# Fitting an antibody Fv to a helical face of a bacterial nucleotidyltransferase

The surface covered by this antibody Fv, on a bacterial nucleotidyltransferase, was formed by neighbouring helices and a short loop, with hydrophobic side chains lying among acidic and basic ones. Every structure and every verdict on binding here came from computation, and none from experiment.

Target sequence: MIKYEALLEELGESLKRLDEALREQKTGFTRDSAIKRFELAFDLAWKSIKTFLEARGISCNSPISCFREAYREGVIGLEDVWIDMVKTRNKTAYVYNEILAEETFGELPRILEALNQLLSKLREN

Starting Fv: VH: EVKLEESGGGLVQPGRSMKLSCVASGFSISDKIMNWVRQSPEKGLEWIAQILPKQMSYETYYSDSVKGRFTISRDDSKSSVYLQMKNLRSEDMGIYYCTWLKKDALNWGQGTSVTVSS VL: DVVMTQTPLSLPVSLGDQASISCRSSQSLLQFNSNSPLHWYLQKPGQSPKLLIHRLSERASGVPDRFSGSGSGTDFTLKISRVEAEDLGVYFCSQSLFFPITFGGGTKLELK

Predicted complex (target, then binder):
Amino acid sequence: MIKYEALLEELGESLKRLDEALREQKTGFTRDSAIKRFELAFDLAWKSIKTFLEARGISCNSPISCFREAYREGVIGLEDVWIDMVKTRNKTAYVYNEILAEETFGELPRILEALNQLLSKLREN
Amino acid sequence: EVKLEESGGGLVQPGRSMKLSCVASGFSISDKIMNWVRQSPEKGLEWIAQILPKQMSYETYYSDSVKGRFTISRDDSKSSVYLQMKNLRSEDMGIYYCTWLKKDALNWGQGTSVTVSS
Amino acid sequence: DVVMTQTPLSLPVSLGDQASISCRSSQSLLQFNSNSPLHWYLQKPGQSPKLLIHRLSERASGVPDRFSGSGSGTDFTLKISRVEAEDLGVYFCSQSLFFPITFGGGTKLELK
């Protein structure tokens, strides 16, 4: 309970920081900052889902399996953004490549929207 | 060239069965959410069925109008999606499109016509 | 299900006219960090629908700038600044925020 609430608070702060980076005038530095903030938000999101599901007797041990189980539990919707988010997270290992960094950055607004909706849903339960 | 090509439509009597096929080329469907959408003069465009990719355990969803009668399936190794339609009714008549989601929007095949007539 | 209502059902025009098509959703599609997942498709005679406007206002590849999409919340508009013969057909709005995806009834753009 207290650990879960702290995890949701960390997720909320990470999403706020990601939003701030996306609202800045785009530069190589603000792009790279947004990508780093996305990495943290993503990790906190699927771990928040994992903790939520464990309280309900449901196990998941990877981002995609946690998203699948979260969908089954009605915590997230049937949107391709969850599949795309995992792909985008995997691309962040290659952001030294300018093309991949730009592709990753372009995905972040839609991802931020989905993650904010997830946080709202997790706080309701 | 990215495309979806549907086949298997035609004339069928009420109460009979028909199976539609969709073959994708120019891209991999293995991580895509695939749908069937039908178009009729009476109801316009209507989402019918959805199948999730392997990493989402191939979960399937159906509109209430076809639930229990239609089955969506896929074979990723053949780049194919199928719609098995049983106990067809006159209201099932229309053009059936195979579709896939790309960033929340649908990408459409060419369609295959289904005519249900006695 | 989210009901999408288009008006008009038929829009007769002369070539060169400005055209405006309305789409209204039964639930708000408002988003704060990205554009609403409200899309426009054009179905030309004898063809399948093709994406015209993605996520409110982003033109799909190859779509000329005479097409523009706008709106917010529950009210959305597609505008064509100068109608050309290749623009004739049926326009559909669609929302993909709420499952299942739903479509407007279509607006037929046709010559007077």

The prefixes H: and L: mark the binder's heavy and light chains, and target residues have no prefix. Numbering is sequential along each chain. Each mutant was built on the running best, initially the starting Fv, and compared with it.

## The region from I64 to K87

H:Q55M/H:D104N/L:F99R gave a large predicted gain. In CDR-H2, the glutamine had touched I64 and hydrogen-bonded to R68 through its backbone, whereas methionine lay against the hydrophobic patch of I64, I83 and V86. In CDR-H3, asparagine gave up a salt bridge to R110 but removed a negative charge beside D80, keeping the backbone hydrogen bond there. L:R99 left L78 to hydrogen-bond with Y71 and the R72 backbone. The pose also shifted, so no single substitution could be credited. This mutant became the running best.

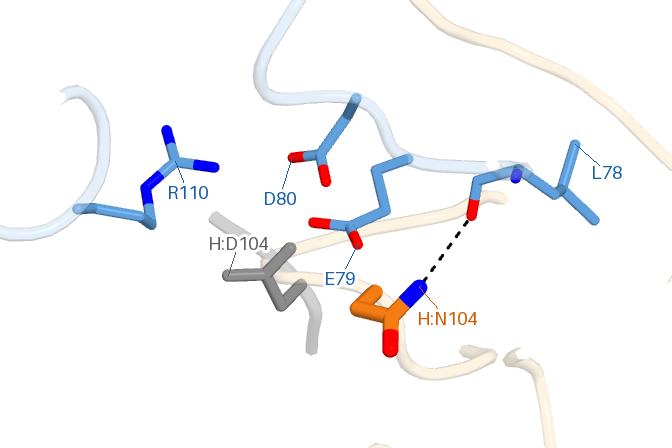
H:D104N beside L78, E79, D80 and R110, with the old side chain gray, the new one orange and target residues blue. Throughout, dashed lines are the polar contacts of just the one model drawn; the description keeps to bonds found in a majority of the models.

H:D31Q/H:M56W/L:R99E scored far below the running best, and no reliable complex was predicted. H:D31 had formed a salt bridge with K87, H:M56 had nestled among I64, F67, R68 and I83, and L:R99 had bonded to Y71 and R72. Lost charge pairing, an oversized ring or the charge reversal could each have been responsible.

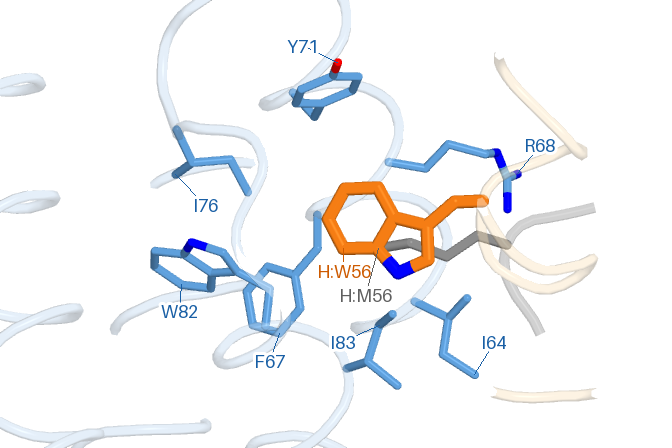
H:M56W among target residues including I64, F67, R68 and I83.

H:S57D/L:R55F left predicted binding about level. Aspartate turned a hydrogen bond with R68 into a salt bridge, while phenylalanine lost only a faint contact with E79. Exposed charge pairs often repay little more than the cost of displacing water, which may explain the result.

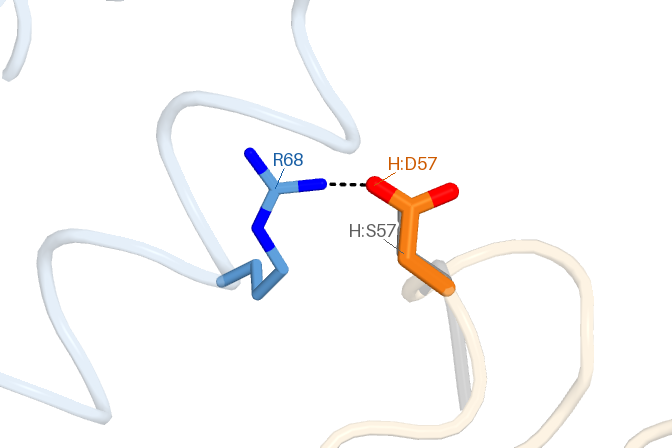
H:S57D next to R68.

## CDR-L1 and the C-terminal helix

H:K103E/L:F32Q also scored about the same as the running best. Glutamate lost the lysine's contact with R110, and glutamine exchanged packing against N116 for a hydrogen bond to S120. The backbone hydrogen bonds from these positions, to D80 and Q117 respectively, survived, as bonds that need no particular side chain often do.

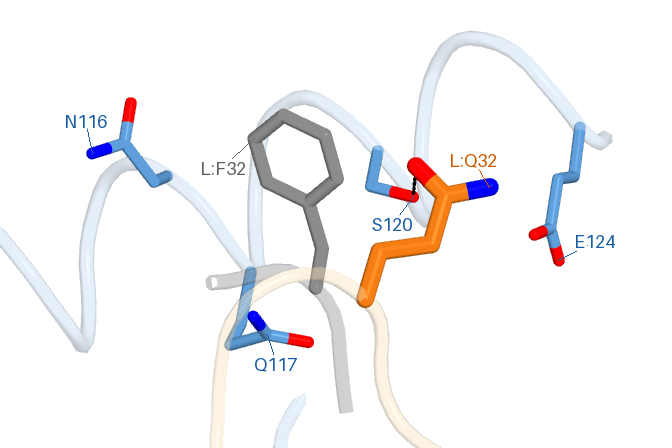
L:F32Q near N116, Q117, S120 and E124.

A large predicted loss followed H:P53K/L:F32S/L:R55H, which could not be docked with confidence. H:P53 had rested against I83, L:F32 had lain against N116, and L:R55 had only grazed E79. Both light-chain positions had tolerated other replacements, so suspicion fell on exchanging a compact, rigid proline for a long, charged residue beside I83.

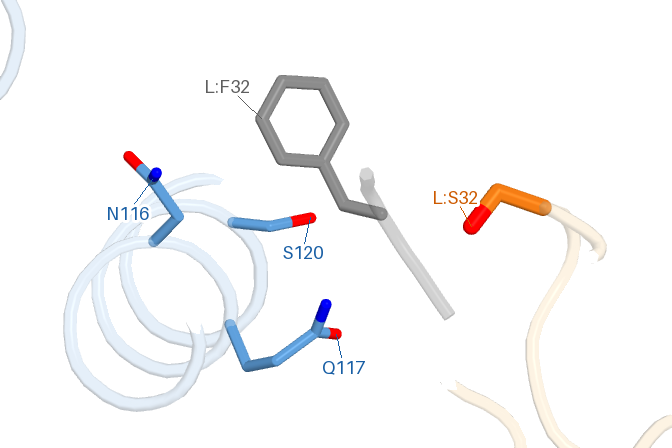
L:F32S near N116, Q117 and S120, with the mutant superimposed on the earlier design's pose.

H:K103Y/L:Q31R was a better predicted binder and became the running best. Tyrosine retained the backbone bond to D80 and the contact with R110, placing an aromatic ring where a positive side chain had faced another. L:R31 kept the contact with Q117 and added a salt bridge to E79, while H:I33 came against L78. Either substitution could have helped.

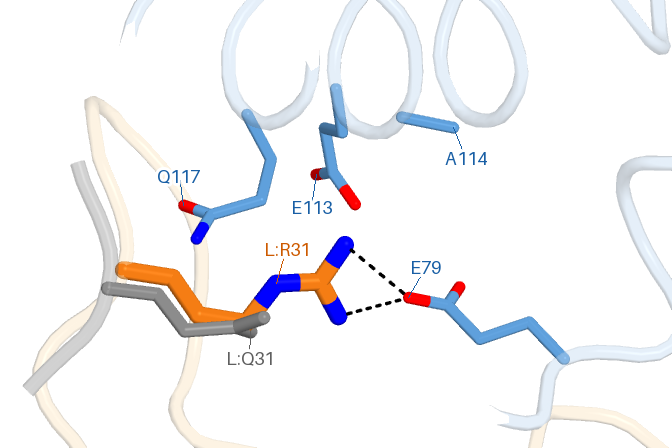
L:Q31R with E79, E113, A114 and Q117.

H:M55H/L:R55K/L:S96G scored far below that design. Histidine touched I83 and hydrogen-bonded to its backbone, but no longer reached I64 or V86, and the neighbouring H:M56 also lost I64. L:R55 had by then formed a salt bridge with E113, which lysine failed to keep. Glycine, like serine, only brushed L78, although L:R99 lost its hydrogen bond to Y71. Thinner hydrophobic packing and the broken salt bridge were both plausible causes.

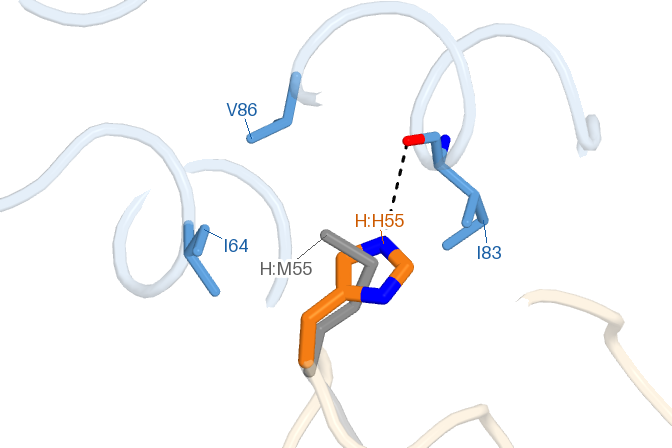
H:M55H beside I64, I83 and V86.

With H:N104D/L:R31Q/L:F32Y, the score hardly moved. Aspartate put negative charge near E79 and D80, glutamine lost the E79 salt bridge, and tyrosine touched E113 and N116. New contacts, including a hydrogen bond from L:N35 to E113, may have compensated. Reverting two earlier substitutions without a net penalty cautioned against crediting either alone for the gains.

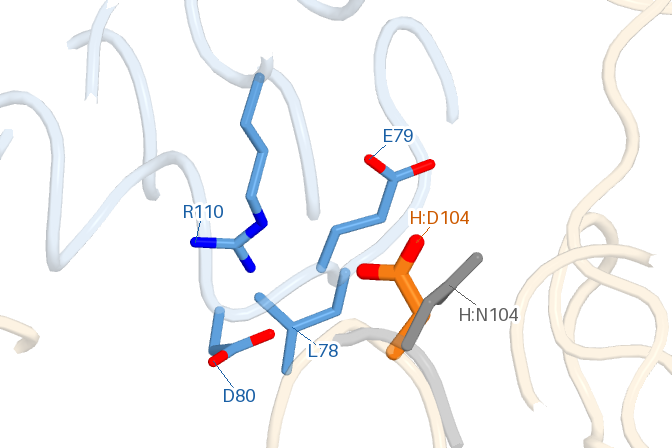
H:N104D near L78, E79, D80 and R110.

## Around Y71 and the L78–D80 stretch

H:L52Q/H:S57D/H:Y103K was a poorer predicted binder. Glutamine scarcely reached Y71, against which leucine had packed, and aspartate lost the hydrogen bond to R68 without forming a salt bridge this time. Lysine kept the tyrosine's partners but returned positive charge beside R110. H:M56 also lost I64 and F67, suggesting that a loosened CDR-H2 contributed.

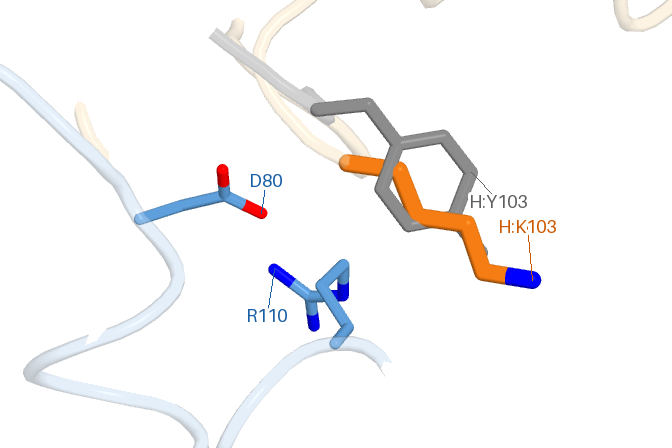
H:Y103K beside D80 and R110.

H:K54E/H:L101I/L:I101R scored above the running best and replaced it. H:I101 lay against E79 and D80, where leucine had touched L78, and L:R101 exchanged a contact with L78 for a salt bridge to E79. That glutamate lost L:R31 as a partner but gained a hydrogen bond from H:Q50 and contact with H:I33, while L:P37 met L78. The fuller enclosure of E79 probably helped. Heavy-chain position 54 made no lasting contact before or after.

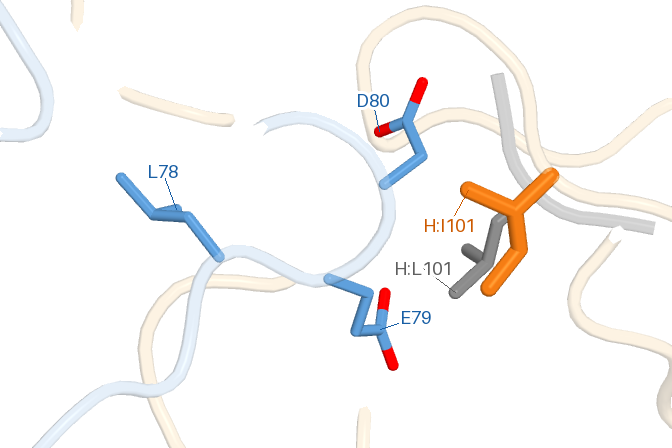
H:L101I against L78, E79 and D80.

L:R31L/L:N33H/L:S96T brought neither a predicted gain nor a loss. Leucine touched Q117 in place of the arginine's contacts with L78 and the E113 backbone, and L:F32 slipped off N116. The other two positions remained marginal to the interface. With E79 paired to L:R101, arginine at light-chain position 31 appeared dispensable.

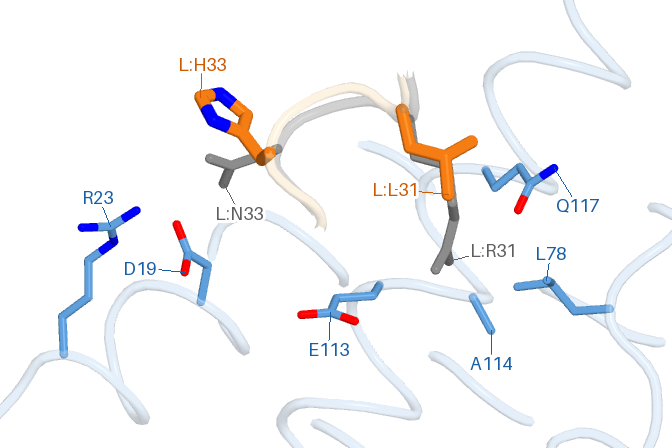
L:R31L/L:N33H with nearby target residues including L78, E113, A114 and Q117.

H:M55E/H:I101K/L:R99P produced a large predicted loss and no dependable binding geometry. Glutamate introduced charge where methionine had covered I64, I83 and V86, and lysine replaced the compact isoleucine beside E79 and D80. Proline removed the arginine that had bonded to the Y71 backbone and may have distorted CDR-L3. Any of these might have sufficed.

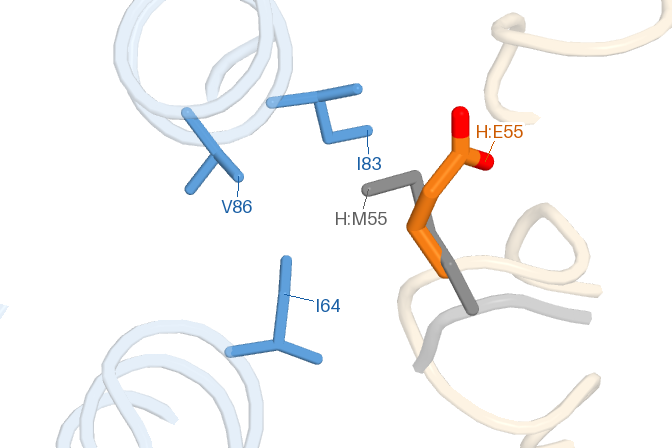
H:M55E at I64, I83 and V86.

## CDR-H3 and the light-chain loops

H:D31E/H:Y103T/L:S96W was a much poorer predicted binder. Glutamate preserved the K87 salt bridge, and threonine kept the backbone bond to D80 while losing R110. Tryptophan pressed against Y71 and L78, where serine had made only glancing contact with G77 and L78. H:I33, H:Q50 and H:I101 all lost E79, suggesting that the bulky ring had disturbed the arrangement around it.

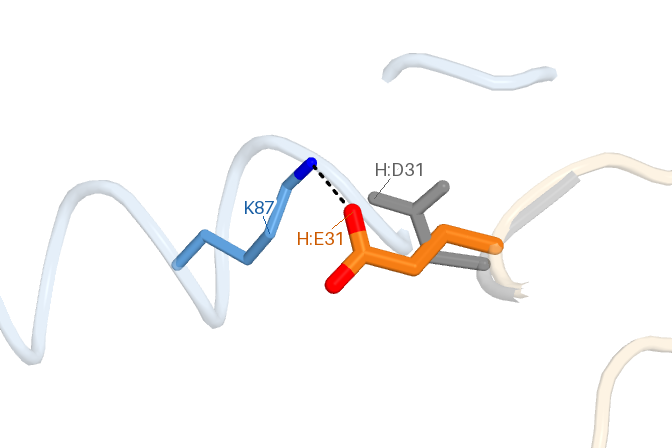
H:D31E facing K87.

L:R55N/L:R99W/L:R101Y scored far below the running best. The salt bridges to E113 and E79 disappeared, as did the bond from L:R99 to the Y71 backbone and that from H:Q50 to E79. Both new rings settled against L78, with tyrosine also bonding to its backbone. Aromatic packing there seemed a poor substitute for the arginines' polar contacts.

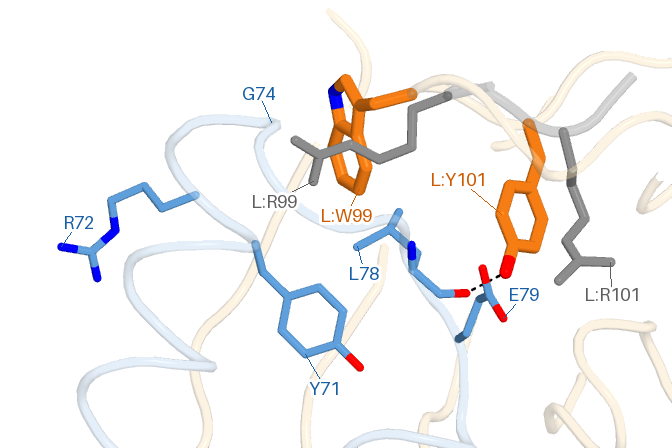
L:R99W/L:R101Y near Y71, R72, G74, L78 and E79.

For H:P53F/H:I101R/L:R55N, the predicted loss was again large, and the placement of the Fv was uncertain. The substitutions removed the proline against I83, the isoleucine against E79 and D80, and the arginine paired with E113. Although a positive charge might seem suited to E79 and D80, both mutants with a long basic residue at heavy-chain position 101 fared badly. Crowding was possible, but neither mutant isolated it.

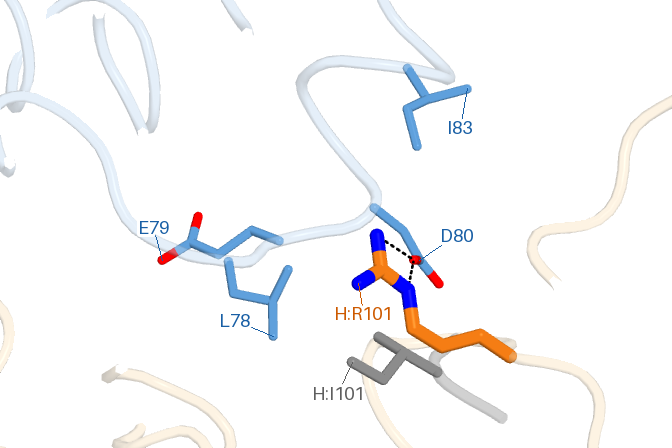
H:I101R beside L78, E79, D80 and I83.

H:N104L/L:R31Y/L:S34L scored far below the running best. H:L104 kept the backbone bond to D80 and added contact with V81, while L:Y31 spread across L78, E113 and Q117 and bonded to the A114 backbone. L:L34 still touched E113 but could not supply the serine's hydrogen bond, and L:P37 lost L78. Nonpolar bulk beside acidic groups may have been costly, although the contacts did not fully explain so large a drop.

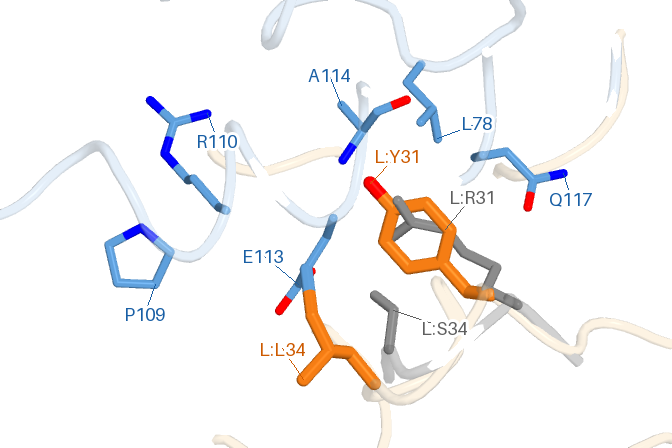
L:R31Y/L:S34L with target residues including L78, E113, A114 and Q117.

## The whole interface

The best design overall carried H:K54E/H:Q55M/H:L101I/H:K103Y/H:D104N and L:Q31R/L:F99R/L:I101R. It scored far above the starting Fv, and its interface was predicted with confidence.

Final Fv: VH: EVKLEESGGGLVQPGRSMKLSCVASGFSISDKIMNWVRQSPEKGLEWIAQILPEMMSYETYYSDSVKGRFTISRDDSKSSVYLQMKNLRSEDMGIYYCTWIKYNALNWGQGTSVTVSS VL: DVVMTQTPLSLPVSLGDQASISCRSSQSLLRFNSNSPLHWYLQKPGQSPKLLIHRLSERASGVPDRFSGSGSGTDFTLKISRVEAEDLGVYFCSQSLFRPRTFGGGTKLELK

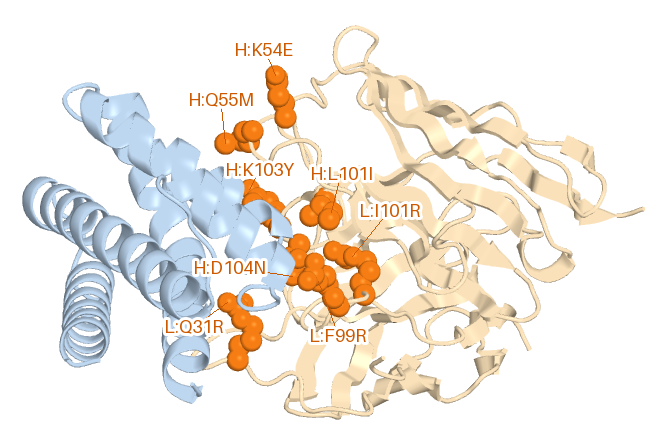
The final complex, with the target pale blue, the binder pale orange and side chains that differ from the start shown as orange spheres.

Because substitutions always came in groups, the preferences of single positions remained inferences. Over I64, F67, I83 and V86, the predictions favored flexible hydrophobic side chains, H:M55 and H:M56, supported by H:P53 against I83 and H:L52 against Y71. Around this patch, H:D31 and H:E59 supplied acidic partners for K87 and R72.

The acidic part of the target was best met by well-placed arginines and hydrogen-bond donors: L:R101 and H:Q50 for E79, and L:R55 and L:S34 for E113. L:R99 held Y71, H:I101 fitted compactly against E79 and D80, and the backbone of H:Y103 and H:N104 bonded to D80, with the tyrosine also covering R110. Light-chain positions 31 to 33 accepted several replacements.

The predictions argued against polar or charged replacements for H:M55, removal of H:P53, long basic residues at heavy-chain position 101, and bulky rings in CDR-L3. They favored keeping the hydrophobic patch closely covered and leaving E79 and E113 with polar partners.